The target is the acyl carrier protein of Gimesia, or possibly one domain of it.

Target sequence: MGIDLLDLVFRVEKRFEIKIPRDKVHELLNNGNTFDPPPNRWIDFRVSDFLELIEVLMAEQKPESKLNIFEGVKQDIMDCLLVEEEEVTLNAWMARDLGME

Starting nanobody, numbered sequentially along the chain: EVQLVESGGGLVQAGGSLRLSCAASGSNFIRIAMRWYRQAPGKQRELVASITNRGWIFYVDSVKGRFTISRDNAENTLYLQMNSLKPEDTAVYYCWDGVYNDDYRDYWGQGTQVTVSS

All structures and outcomes described here are computed predictions, and none has been checked by experiment.

The first mutant combines R35→S in the nanobody's CDR1 with W56→F in CDR2, and it comes out behind the starting sequence in the prediction. Originally, R35 forms a salt bridge with target E55, while W56 rests against target E27, L28, L53 and V56. The mutant cannot be placed reliably on the target. Serine cannot supply the charge and phenylalanine covers less surface than tryptophan, so either mutation could be responsible.

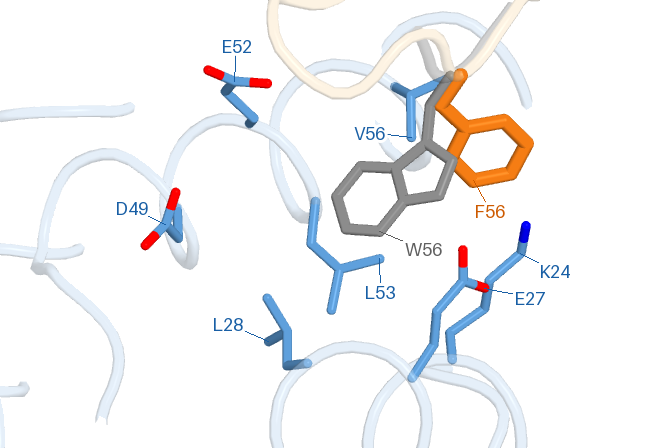
W56→F overlaid on the parent's pose, with the old side chain gray, the new one orange and target residues, including E27, L28, L53 and V56, blue. Dashes in these pictures mark polar contacts in a single prediction; a bond that most other predictions lack is treated as absent in the text.

Pairing W56→M with D103→G in CDR3 also leaves the mutant behind the parent sequence. Glycine removes a negative charge that lies near target E71, but methionine replaces the broad ring on target L53 and V56 with a narrow, flexible chain. No dependable binding mode emerges, suggesting that any relief of repulsion is outweighed.

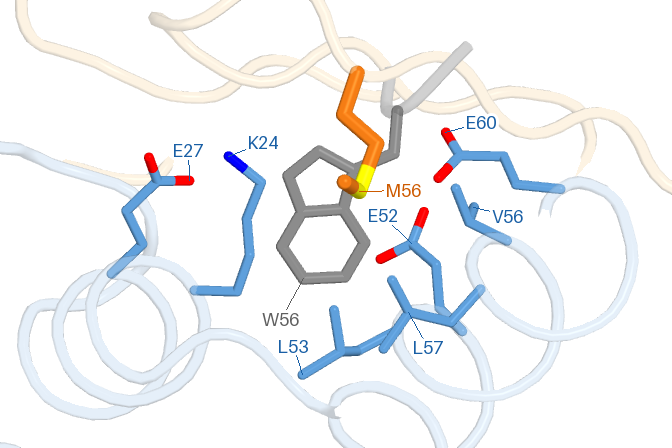
W56→M near target K24, E27, L53 and V56.

With R35→N and W56→K, the design falls behind in the prediction, and its position on the target is uncertain. Neutral asparagine cannot maintain the salt bridge to target E55. Lysine might complement the nearby acidic residues, but it is probably a poor cover for nonpolar target L53 and V56.

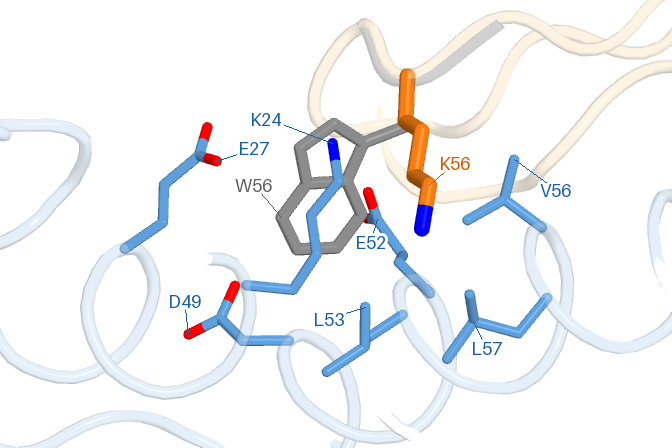
W56→K superimposed on the parent's pose, among target E27, D49, E52, L53 and V56.

The single CDR2 mutation N53→H comes out behind the parent sequence. N53 hydrogen-bonds to target E52 through its backbone, which histidine could in principle do too, yet the mutant yields no convincing complex. The compact asparagine side chain may help the loop hold the shape that presents this backbone.

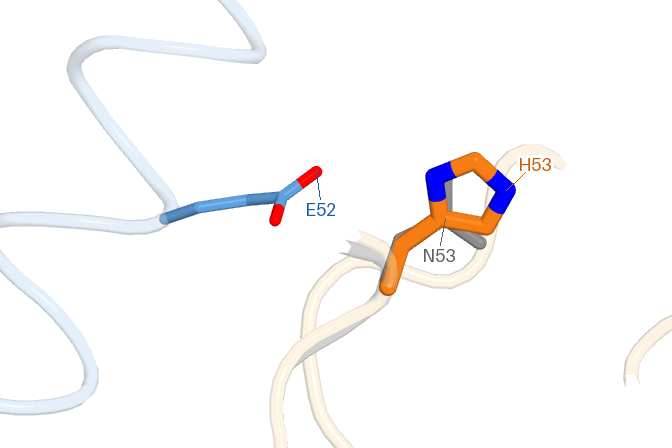
N53→H beside target E52.

N101→D, in CDR3, comes out about level with the parent sequence and is not kept. Neither residue makes a lasting contact with the target, which may be why the added charge matters little.

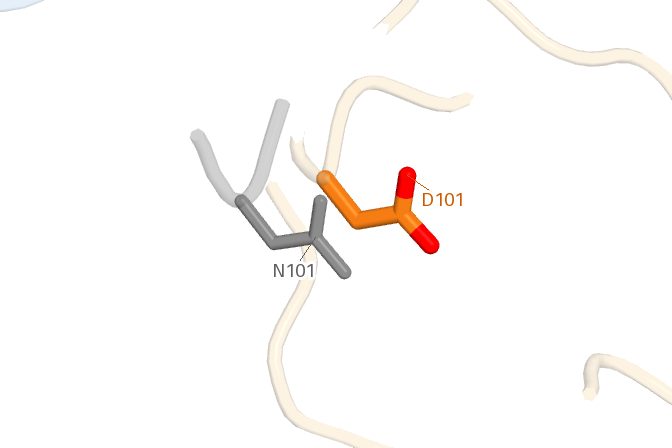
N101→D, with no target residue close enough to be drawn.

The prediction puts the CDR2 mutant carrying T52→S and R54→N behind the parent sequence. In the parent, T52 lies against target E52 and hydrogen-bonds to it. R54 touches target D49 and E52, forming a salt bridge to the former and a backbone hydrogen bond to the latter. The mutant has no well-defined placement. Serine retains a hydroxyl, so losing arginine's charge and reach is a plausible cause, though the two mutations are not separated.

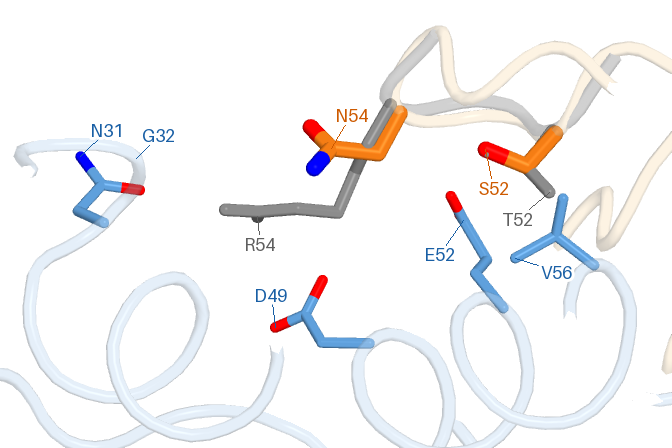
R54→N and T52→S overlaid on the parent's pose, near target N31, D49 and E52.

A mutant with I32→F in CDR1 and F58→L in CDR2 ends up behind. Nanobody I32 sits among target L51, E52, E55 and L90, and F58 leans on target A59 and E60, but no trustworthy arrangement is found after the exchange. A ring may crowd position 32, leucine may cover too little at position 58, or both.

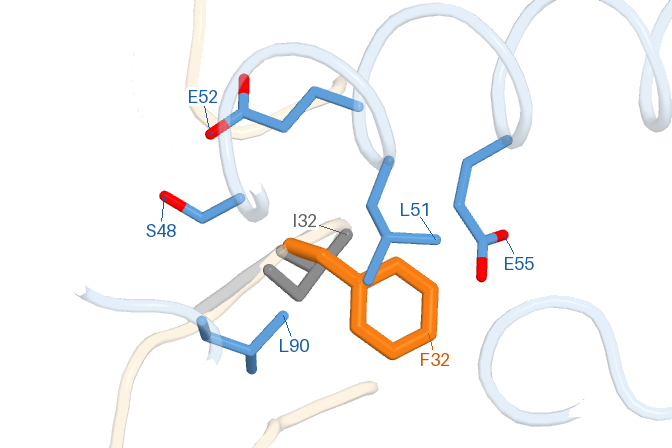
I32→F laid onto the parent's pose, among target L51, E52, E55 and L90.

R31→H, in CDR1, comes out ahead in the prediction, and this mutant becomes the parent sequence. The arginine only grazes target E52, and the histidine has no consistent partner on the target. The contacts therefore do not explain the gain, although the result suggests that a positive charge is not needed at this peripheral position.

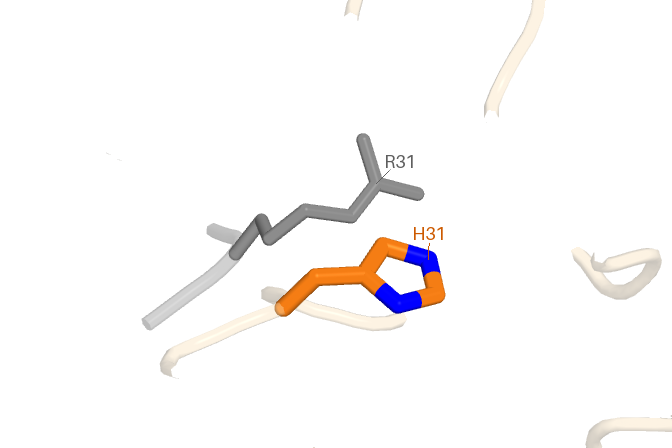
R31→H, with no target residue within drawing range.

Introducing G98→L and Y104→E into CDR3 moves the design ahead again, and both mutations are carried forward. G98 has no regular contact, whereas L98 brushes target E55. Y104 hydrogen-bonds to target E55 and rests on F70, while E104 instead lies along target N68 and I69 and hydrogen-bonds to the backbone of I69 and F70. A carboxylate suits the exposed backbone NH groups typical of the start of a helix, which could explain its fit to an acidic target. Elsewhere, nanobody W56 gains contact with target K24 but loses a hydrogen bond to E27, and nanobody I32 parts from target E55. The gain belongs to the two mutations jointly.

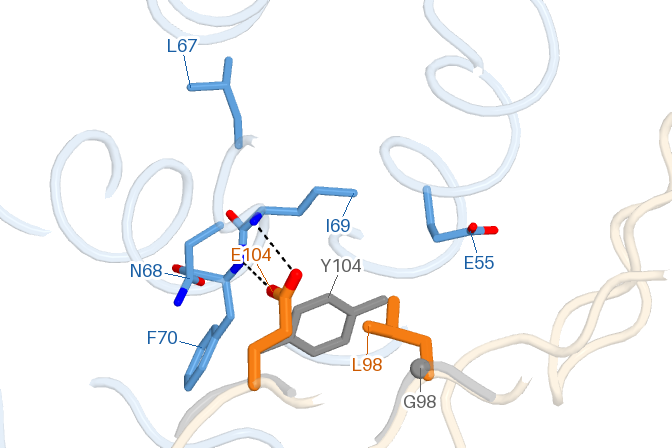
Y104→E and G98→L with target E55, N68, I69 and F70.

R54→F together with W56→F comes out far behind the new parent sequence. The pair removes the charge that meets target D49 and shrinks the ring that spans target K24, E27, E52, L53 and V56. No credible complex is modelled, suggesting that aromatic bulk alone does not satisfy this partly charged surface.

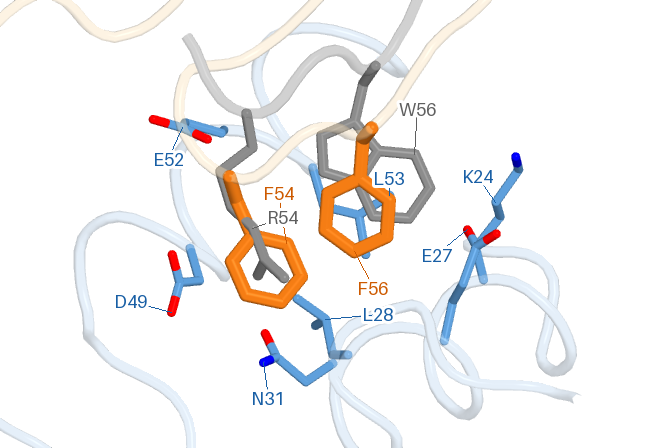
W56→F and R54→F near target K24, E27, D49, E52 and L53.

On its own, F58→K drops the design far behind in the prediction. The phenylalanine lies against target A59 and E60, and with lysine there the nanobody no longer docks in a reliable way. Although lysine could in principle pair with target E60, this patch appears to prefer a flat ring to a complementary charge.

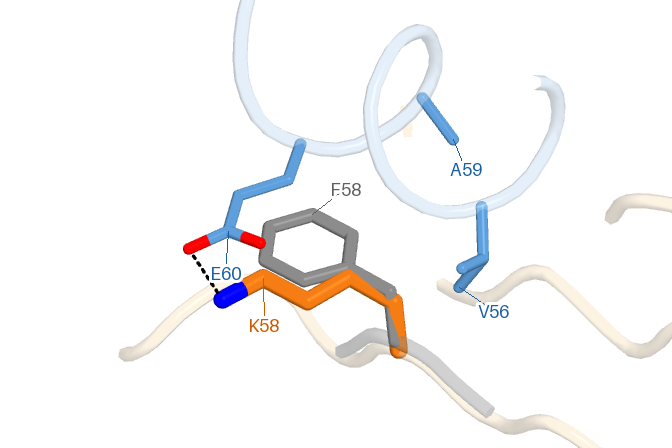
F58→K beside target V56, A59 and E60.

At the same position, F58→Y comes out roughly even with the parent sequence, which retains F58. Tyrosine preserves the contacts with target A59 and E60, and nanobody L98 settles more closely on target E55. The shared ring seems to be what matters, with the hydroxyl tolerated but bringing no clear benefit.

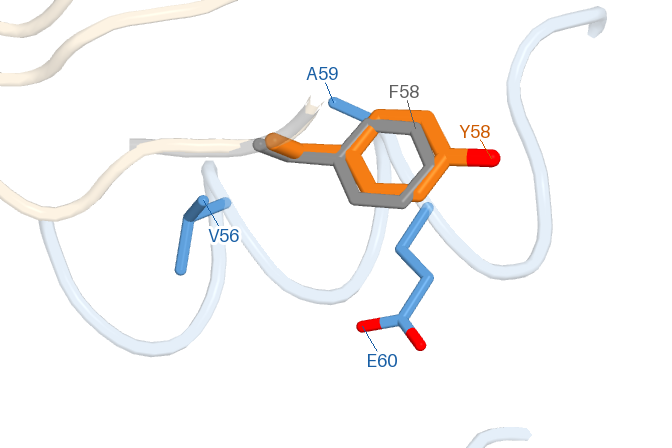
F58→Y beside target V56, A59 and E60.

The mutant bearing I57→L in CDR2 and L98→A in CDR3 lands far behind. Both before and after mutation, position 57 only skims target V56 and position 98 only skims target E55. The larger changes are elsewhere: nanobody W56 loses target K24, and E104 loses both its packing on target I69 and its hydrogen bond to that backbone. New contacts, from I32 to target S48 and a hydrogen bond from Y100 to target E55, evidently do not compensate. One or both of the replaced residues may serve to position their neighbours.

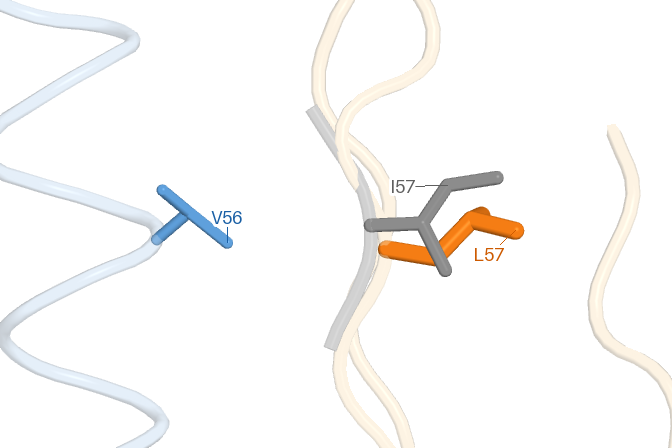
I57→L next to target V56.

Combining I32→L with R54→Y puts the design behind in the prediction. I32 rests on target L51, whereas L32 makes only a glancing contact with target E52. Y54 keeps the backbone hydrogen bond to target E52 and now touches and hydrogen-bonds to target N31, but the salt bridge to target D49 is gone. The new contacts apparently do not make up for the lost charge pair, the lost nonpolar contact, or both.

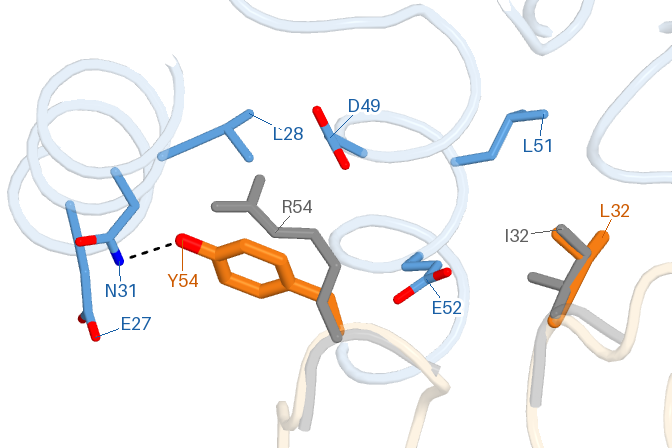
R54→Y and I32→L with target N31, D49, L51 and E52.

In CDR1, I30→E plus R35→V comes out far behind the parent sequence. I30 normally meets target L90, and R35 both pairs with target E55 and lies against A59. The mutant's placement is unresolved. A carboxylate is a poor partner for leucine, and valine is too short and nonpolar to stand in for arginine, so both mutations may contribute.

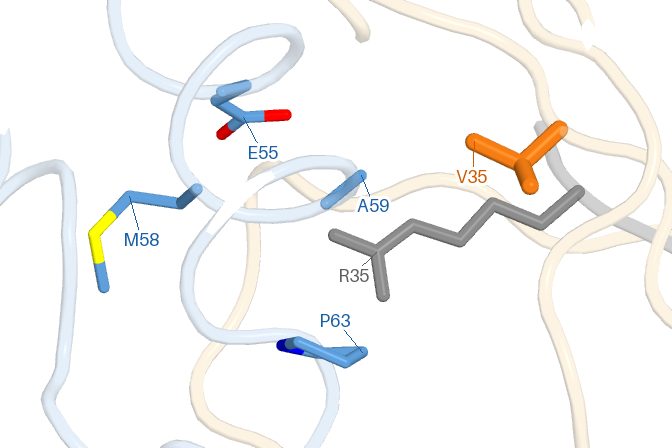
R35→V near target E55, M58, A59 and P63.

The adjacent CDR3 mutations D102→G and D103→E come out ahead in the prediction and enter the parent sequence. Neither position holds a persistent target contact before or after the change, but framework residue Y37 gains a hydrogen bond to the backbone of target P63. A more flexible loop or a smaller negative charge might let the nanobody seat differently, though no local contact explains the result.

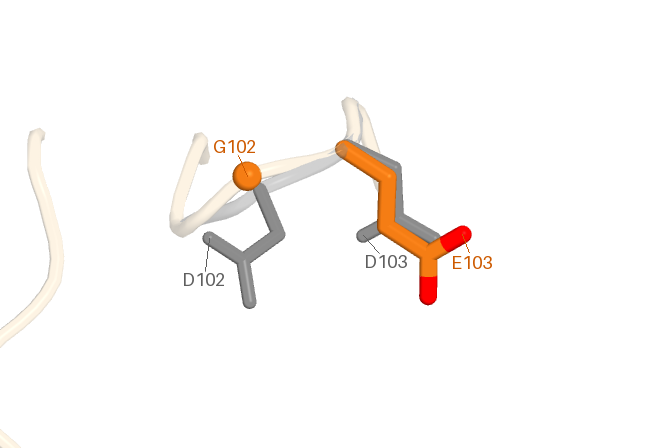
D103→E and D102→G, with no target residue near enough to appear.

With T52→V in CDR2 and E104→L in CDR3, the mutant finishes behind this parent sequence. Valine still touches target E52 but lacks the hydroxyl that hydrogen-bonds to it. Leucine contacts target L51 and F70, giving up the glutamate's hydrogen bonds to the backbone of target I69 and F70. Nanobody W56 regains a hydrogen bond to target E27, while I30, R35 and Y37 lose their contacts with target L90, A59 and P63, respectively. Nonpolar contact seems an inadequate substitute for hydrogen bonding at one or both sites.

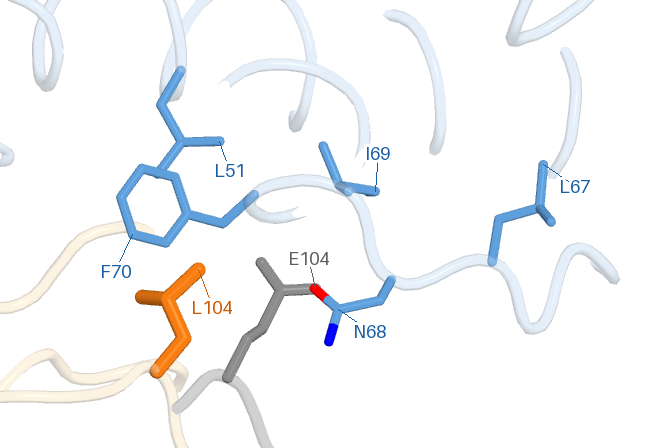
E104→L among target L51, N68, I69 and F70.

The CDR2 pair R54→Q and I57→P comes out far behind in the prediction, with no reliable fit to the target. Glutamine lacks the charge that R54 offers target D49. I57 makes only light contact with target V56, but proline removes a backbone NH and could distort the strand between nanobody W56 and F58. Either effect could account for the loss.

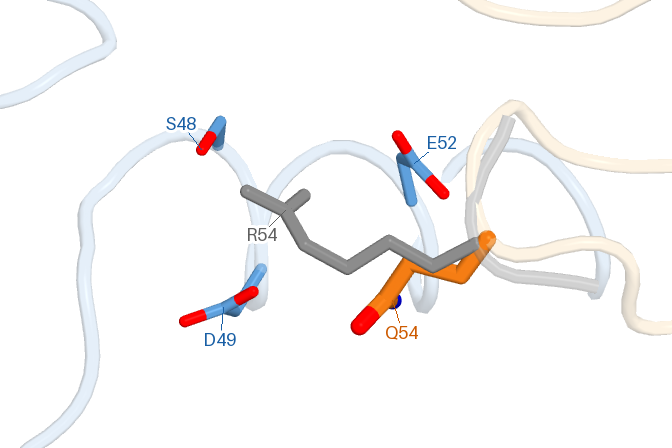
R54→Q superimposed on the parent's pose, near target S48, D49 and E52.

The best design overall carries R31→H, G98→L, D102→G, D103→E and Y104→E. It comes out far ahead of the starting nanobody in the prediction, and its interface is modelled with moderate confidence.

Final sequence: EVQLVESGGGLVQAGGSLRLSCAASGSNFIHIAMRWYRQAPGKQRELVASITNRGWIFYVDSVKGRFTISRDNAENTLYLQMNSLKPEDTAVYYCWDLVYNGEERDYWGQGTQVTVSS

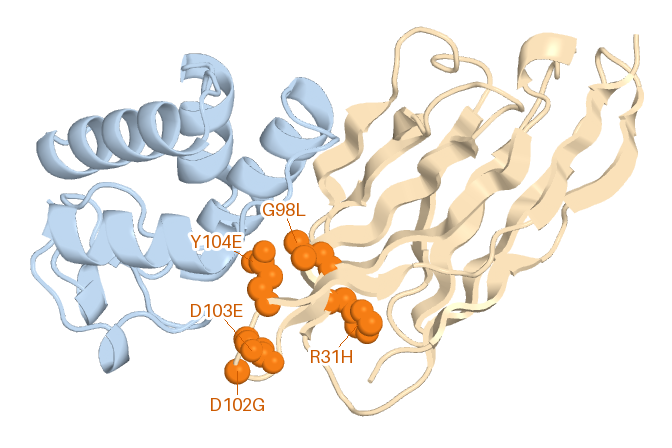
The final complex, with the target pale blue, the nanobody pale orange and the side chains that differ from the start as orange spheres.

Against this target, the predictions favor a binder that meets an acidic, largely helical surface with precisely placed charges and hydrogen bonds. Nanobody R35 and R54 pair with target E55 and D49, while the T52 hydroxyl and the backbone of N53 and R54 engage target E52. Beside these, they favor tryptophan at position 56 over target L53 and V56, phenylalanine or tyrosine at position 58 against target A59 and E60, and isoleucines at positions 30 and 32 facing target L90 and L51. In CDR3, the preferred combination is leucine at 98 with a glutamate at 104 that reaches the backbone of target I69 and F70. Positions without steady contacts also matter, since H31 and the G102 and E103 pair both improve the prediction.

The predictions disfavor histidine at nanobody position 53 and lysine at position 58, each examined alone. Every mutant that replaces R35, R54 or W56 also comes out behind, as do those with an acid at 30, a ring at 32, proline at 57, alanine at 98 or nonpolar residues at 52 and 104. These cases all involve paired mutations, so the share of each position remains an inference.